User: The target is YtxJ, a bacillithiol system redox-active protein from Bacteroidota, and the binder is a nanobody.

Target sequence: MIQINWKELNTEANLPEIIAQSFSGPCLIFKHSTRCSISKTALSRLERTWHQIPQPPTAYYLDLLQNRVASNAVAEQFSVQHESPQVLLIHNGGCSYHASHSQINAADLAEQLQNLLEVKQQLN

Starting nanobody: QVQLVESGGGLVQAGGSLRLACIASGRTSSTKTMAWFRQAPGKEREFVAAIYWSIDFSYYGESVKGRFTISRDNAKNTVYLQMNRLKPEDTAVYFCAALRLYVVRPNLESEVDFWGQGTQVTVSS

Co-folded model of the target and the binder:
């Protein structure tokens, strides 16, 4: 079972690094509530199915119970209304895709990641 | 809205120093990145330095790295550019810029939301 190599998103100060990295390849932010059964289920499903993503993004974990300031900064920076659980796909400094609750799954993420590669080739 | 007013420009001999200031009004939580750009006669506007209001992070263009220092005073809504070891090539109009988002790539001029009117710096040989 391939484990996700989670990096932590604990403070607003982590955002510049994520934004910079997103110009080299897509990044994923996962907003997680550790006391919420829906959020636990979404995390478990994502981890079990991660291997379905051929070129996985750099993944960042945001613990919503401990990091409200960081969560608010993500919503403001990328103009995506906060939800829990939530994934955001960050590419070239912006949010190219987001999903929440039961809509979070690896197959949809894999499709969105493939679309980013195809659009980049056409625009360049 | 954000208004930016630069000051501190002038004439200085090569090797000398100047300190520019940019006073921002309306800065609240609507801007996150402050920057300096410059434009020499007949040239495109060039990135000089950037700093964040809420995070201790700054970065510089290659031509000024090691000689210029950007700093801020949040209580005064002011950003500074300390320019040391000035060269004639530093002669330009210096513009203060404000961005509503974090920006980590230099020369992302298209990401600037607000510009100041500029202040002239002239370095004589």
């Amino acid at each position: 079972m391939i484990q996700i190599n989670w990096k932590e998103l604990n403070t607003e100060a982590n955002l510049p690094e994520i934004i910079a990295q997103s110009f080299s390849g897509p990044c994923l932010i996962f907003k997680h509530s550790t006391r919420c059964s829906i959020s636990k289920t979404a995390l478990s499903r994502l981890e079990r199915t991660w291997h379905q993503i051929p070129q996985p993004p750099t993944a960042y974990y945001l613990d919503l119970l401990q990091n409200r300031v960081a969560s608010n900064a993500v919503a403001e920076q990328f103009s995506v209304q906060h939800e829990s659980p939530q994934v955001l796909l960050i590419h070239n400094g912006g949010c190219s895709y987001h999903a929440s609750h039961s809509q979070i799954n690896a197959a949809d993420l894999a499709e969105q990641l493939q679309n980013l590669l195809e659009v980049k080739q056409q625009l360049n | 809205q954000v208004q930016l007013v630069e000051s501190g420009g002038g004439l200085v001999q090569a090797g000398g120093s100047l300190r520019l200031a940019c006073i921002a009004s309306g800065r609240t939580s609507s801007t996150k990145t402050m920057a300096w750009f410059r434009q020499a006669p007949g040239k495109e506007r060039e990135f000089v330095a950037a700093i964040y209001w809420s995070i201790d992070f700054s970065y510089y263009g290659e031509s000024v790295k090691g000689r210029f220092t950007i700093s801020r005073d949040n209580a005064k809504n002011t950003v500074y550019l300390q320019m040391n070891r000035l060269k004639p090539e530093d002669t330009a109009v210096y513009f203060c810029a404000a961005l509503r988002l974090y920006v980590v790539r230099p020369n992302l001029e298209s990401e600037v939301d607000f510009w100041g009117q500029g202040t002239q710096v002239t370095v004589s040989s």

Where is the site?

Reply: It lies on target helices, where Ala13, Leu15, Pro16, Ile19, Ala20, Phe23 and Ala73 offer nonpolar surface alongside polar Glu12, Glu76 and Gln77. Numbering is sequential along each chain, not an antibody scheme. All structures and binding effects here are computed predictions, not experimental findings.

User: Would changing the binder's Thr31 to Ile and Arg105 to Tyr outcompete the starting design?

Reply: No, it is predicted to lose. Thr31 in CDR1 has no steady contact, while Arg105 in CDR3 rests against the target's Phe23. The mutant has no reliable pose, so contacts cannot explain the loss.

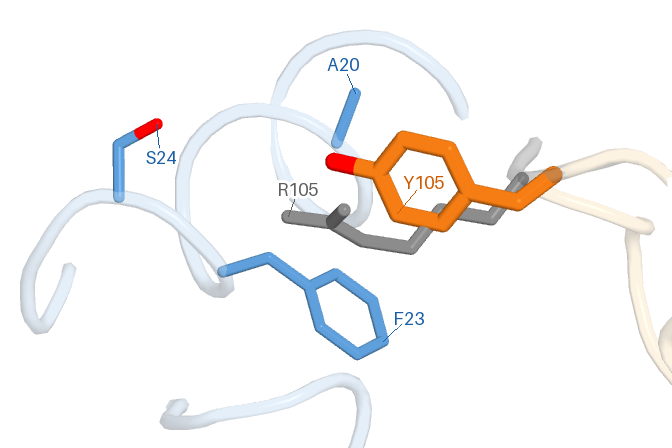
Arg105 to Tyr, overlaid on the earlier pose near Ala20, Phe23 and Ser24, with the old side chain gray, the new one orange and target residues blue. Only one of the repeated predictions is pictured each time, with dashes for its possible hydrogen bonds; the discussion ignores those that don't recur across predictions.

User: Which way does affinity move with Lys32 to Ile and Tyr102 to Gly?

Reply: Sharply downward in the prediction, with no dependable pose. Lys32 in CDR1 forms a salt bridge with the target's Glu76. Tyr102 in CDR3 covers the target's Glu12, Leu15 and Pro16, hydrogen-bonding to Glu12 and, through the backbone, Gln77. Removing both charge and ring probably strips away important anchors.

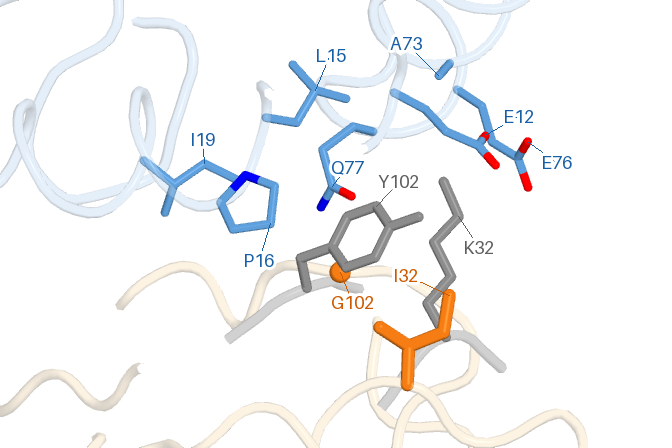
Tyr102 to Gly and Lys32 to Ile, with target Glu12, Leu15, Pro16, Glu76 and Gln77.

User: Do Ile55 to Pro and Tyr102 to Gly sacrifice binding strength?

Reply: Yes, a great deal of predicted strength, and the pose is uncertain. Ile55 in CDR2 lies against the target's Ala13 and Pro16. Proline could distort that loop, though the missing ring at 102 may be enough.

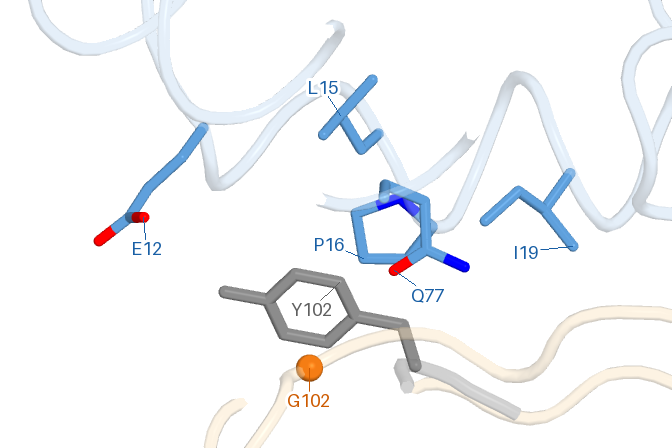
Tyr102 to Gly, with target Glu12, Leu15, Pro16, Ile19 and Gln77.

User: Are Ser29 to Asn and Tyr102 to Phe an improvement?

Reply: Yes, a predicted improvement, and this mutant becomes the current lead. Position 29 in CDR1 has no steady contact either way. Phe102 gives up the hydrogen bond to Glu12 but keeps the packing and backbone bond, and also presses on Gln77. The ring therefore seems to matter more than the hydroxyl, though neither change is isolated. The binder's Pro106 replaces Arg105 against Phe23.

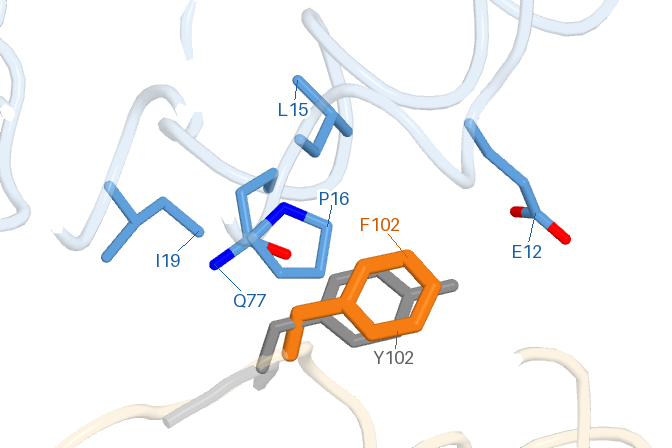
Tyr102 to Phe, with target Glu12, Leu15, Pro16, Ile19 and Gln77.

User: Would Lys32 to Arg with Ile55 to Trp outcompete the current lead?

Reply: No, it is expected to lose. Arg32 bridges to Glu12 as well as Glu76, the binder's Arg100 pairs with Glu76, and Arg105 takes Phe23 back from Pro106. But Trp55 touches only Ala13, losing Pro16. Its bulk may fit poorly enough to outweigh the added charge pairing.

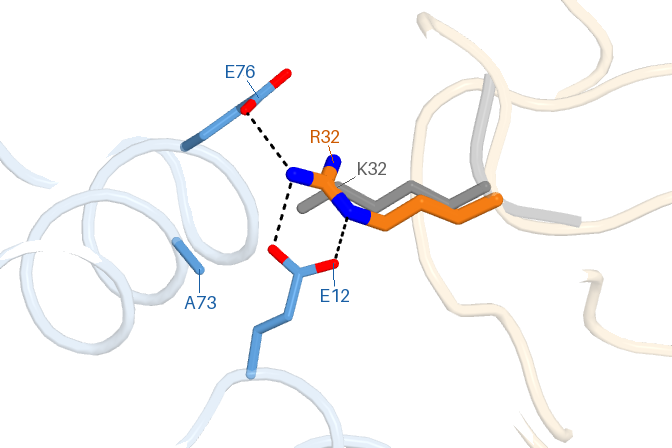
Lys32 to Arg, with target Glu12, Ala73 and Glu76.

User: Where does affinity go with Ser54 to Gly and Leu101 to Trp?

Reply: Predicted affinity falls steeply. Ser54 in CDR2 only grazes the target's Glu12, and Leu101 in CDR3 leans on Gln77. With no trustworthy pose, crowding by tryptophan and loosening by glycine are only guesses.

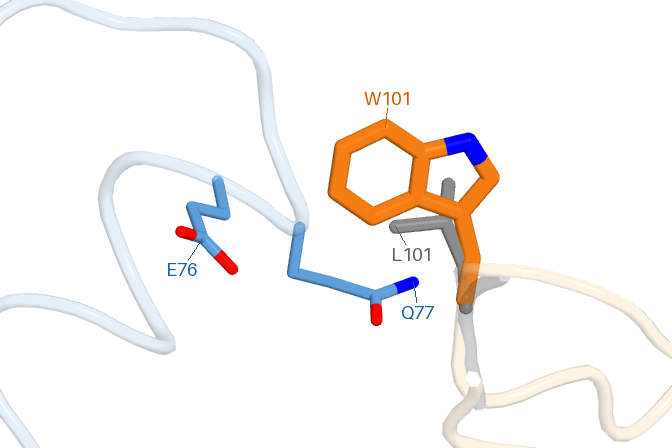
Leu101 to Trp, with target Glu76 and Gln77.

User: Do Phe102 to Ser and Val104 to Lys cost binding strength?

Reply: Yes, the modelled cost is large, and no clear pose emerges. Val104 in CDR3 sits on the target's Ile19, Ala20 and Phe23. Lysine brings charge to that greasy patch while serine removes the ring at 102, so both plausibly undermine hydrophobic packing.

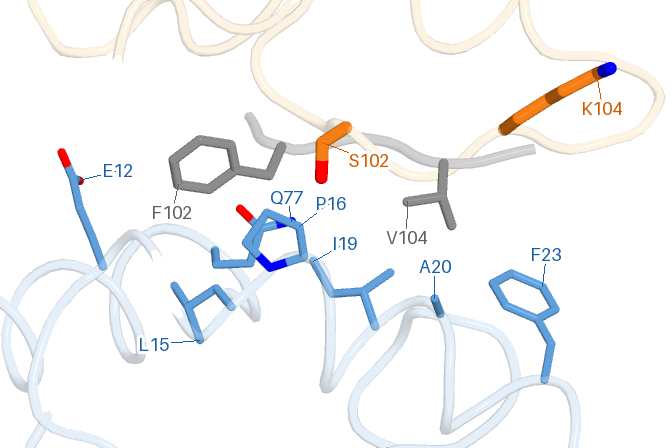
Phe102 to Ser and Val104 to Lys, overlaid on the earlier pose near target Leu15, Pro16, Ile19, Ala20 and Phe23.

User: Do Ile55 to Val and Leu101 to Ile improve on the current lead?

Reply: Yes, predicted binding improves, and both carry forward. Val55 keeps Ala13 but leaves Pro16, which Val104 now reaches. Ile101 still meets Gln77, and Arg105 replaces Pro106 on Phe23. These compact, branched side chains may let the loops settle better, but the contacts give no clear explanation.

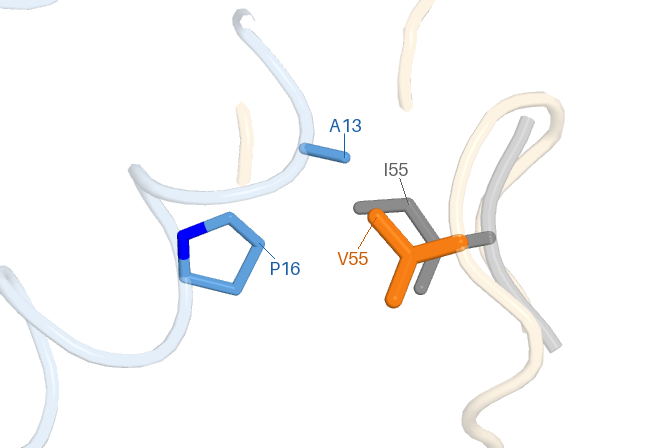
Ile55 to Val, with target Ala13 and Pro16.

User: Would Val55 to Ala with Arg105 to Phe beat the current lead?

Reply: No, it is predicted to fall behind. Ala55 still touches Ala13, and Phe105 still touches Phe23, so the contact partners don't explain it. Alanine may simply offer too little surface.

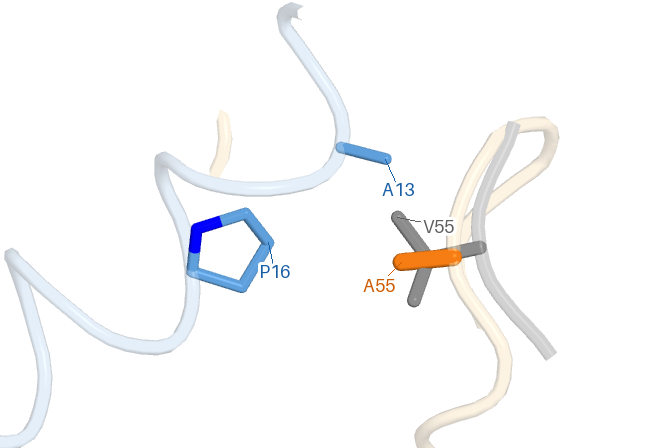
Val55 to Ala, with target Ala13 and Pro16.

User: Which direction does affinity take with Arg100 to Pro and Arg105 to Leu?

Reply: Far downward, by prediction, with the pose unresolved. Arg100 in CDR3 only brushes Glu76, and Arg105 lies on Phe23. Proline may bend the loop carrying Phe102, and losing positive charge may hurt near an acidic site.

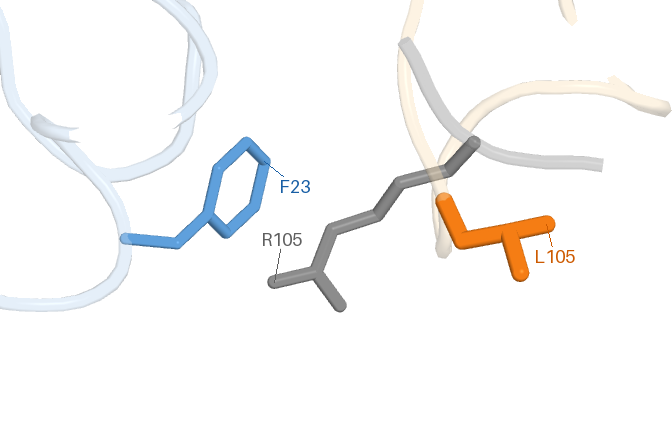
Arg105 to Leu, with target Phe23.

User: Is strength sacrificed with Ser54 to Tyr and Phe102 to Thr?

Reply: Yes, predicted strength drops heavily, and the binder has no convincing placement. In the current lead, Ser54 hydrogen-bonds to Glu12. Tyrosine is probably too long to reproduce that bond, and threonine too small to cover Leu15 and Pro16.

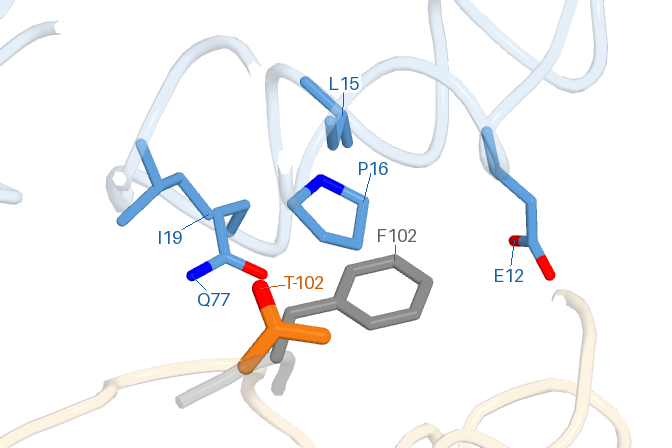
Phe102 to Thr, overlaid on the earlier pose near target Glu12, Leu15, Pro16, Ile19 and Gln77.

User: Is Tyr52 to Ala with Phe102 to Pro an improvement?

Reply: No, it is a large predicted step backward, without a reliable pose. Tyr52 in CDR2 and Phe102 both lie against the target's Pro16. Aromatic rings pack well on proline, and this mutant removes both. Pro102 also lacks a backbone NH, which could disrupt the bond to Gln77.

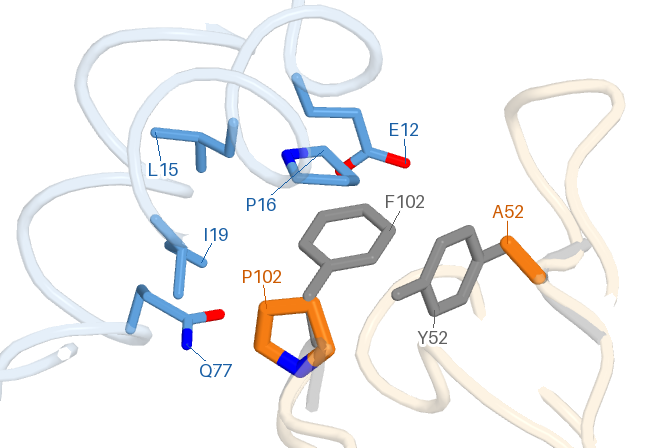
Phe102 to Pro and Tyr52 to Ala, overlaid on the earlier pose near target Glu12, Leu15, Pro16 and Gln77.

User: Would Tyr52 to His with Val55 to Leu outcompete the current lead?

Reply: No, it is expected to lose badly, and its placement is uncertain. Histidine offers Pro16 a smaller, more polar ring, while leucine may fit Ala13 less neatly than valine.

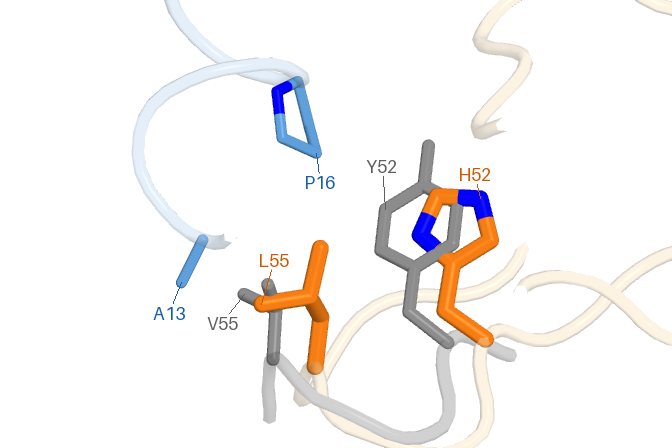
Val55 to Leu and Tyr52 to His, with target Ala13 and Pro16.

User: How does affinity move with Tyr52 to Gly and Ser54 to Gly?

Reply: Computed affinity drops sharply, with no settled pose. The ring on Pro16 and the hydroxyl bonding to Glu12 both disappear, and the glycines probably make CDR2 floppier.

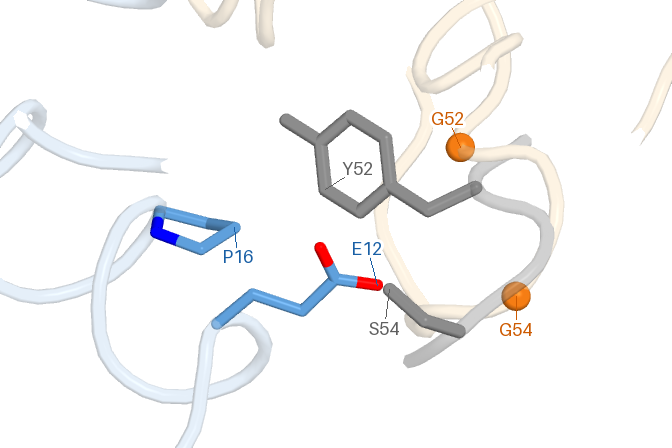
Ser54 to Gly and Tyr52 to Gly, with target Glu12 and Pro16.

User: Do Lys32 to Arg and Pro106 to Gly sacrifice strength?

Reply: No, predicted strength improves, and both are kept. Lys32 by now packs against Glu12 and bridges to Glu12 and Glu76. Arg32 preserves all that and reaches the target's Ala73, its broad charged group plausibly suiting the paired acids. Position 106 in CDR3 has no steady contact before or after, though glycine could relax the loop. Arg32 also appears in the losing Trp55 mutant, so it guarantees no gain.

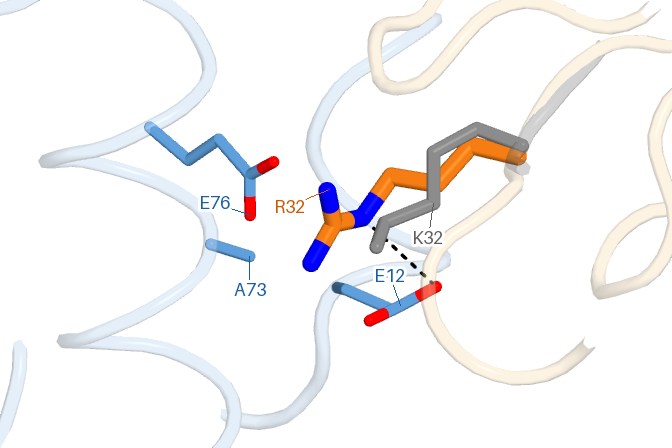
Lys32 to Arg, with target Glu12, Ala73 and Glu76.

User: Which design is best overall?

Reply: That last mutant, predicted to bind far better than the start, with a confidently modelled interface. It carries Ser29 to Asn, Lys32 to Arg, Ile55 to Val, Leu101 to Ile, Tyr102 to Phe and Pro106 to Gly.

Final nanobody: QVQLVESGGGLVQAGGSLRLACIASGRTNSTRTMAWFRQAPGKEREFVAAIYWSVDFSYYGESVKGRFTISRDNAKNTVYLQMNRLKPEDTAVYFCAALRIFVVRGNLESEVDFWGQGTQVTVSS

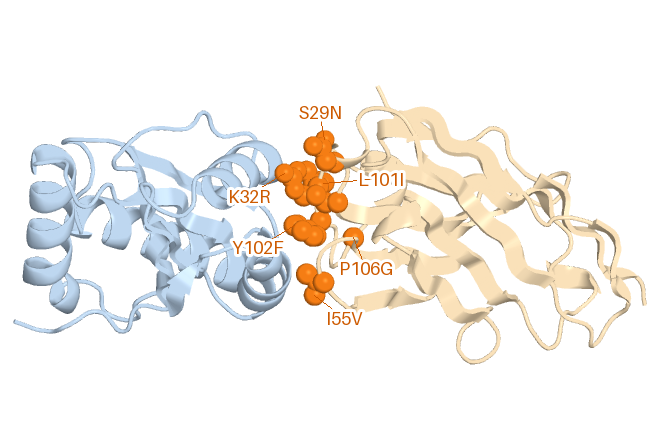
The final complex, target pale blue and binder pale orange, with side chains that differ from the start as orange spheres.

User: What does this target want from a binder?

Reply: The predictions favor aromatic rings at binder positions 102 and 52: Phe102 over the target's Glu12, Leu15, Pro16 and Gln77, and Tyr52 against Pro16. Around them they favor compact hydrophobic side chains, with Val55 on Ala13 and Pro16, Ile101 on Gln77, and Val104 on Pro16, Ile19 and Ala20. Position 32 suits a positive charge spanning Glu12 and Glu76, while Arg100 stays beside Glu76 and Arg105 against Phe23.

Since every change comes paired, individual blame is tentative. Still, the predictions argue against losing the ring at 102, replacing Tyr52, Ser54 or Arg105, putting tryptophan at 55 or 101, charging 104, or placing proline at 55 or 100.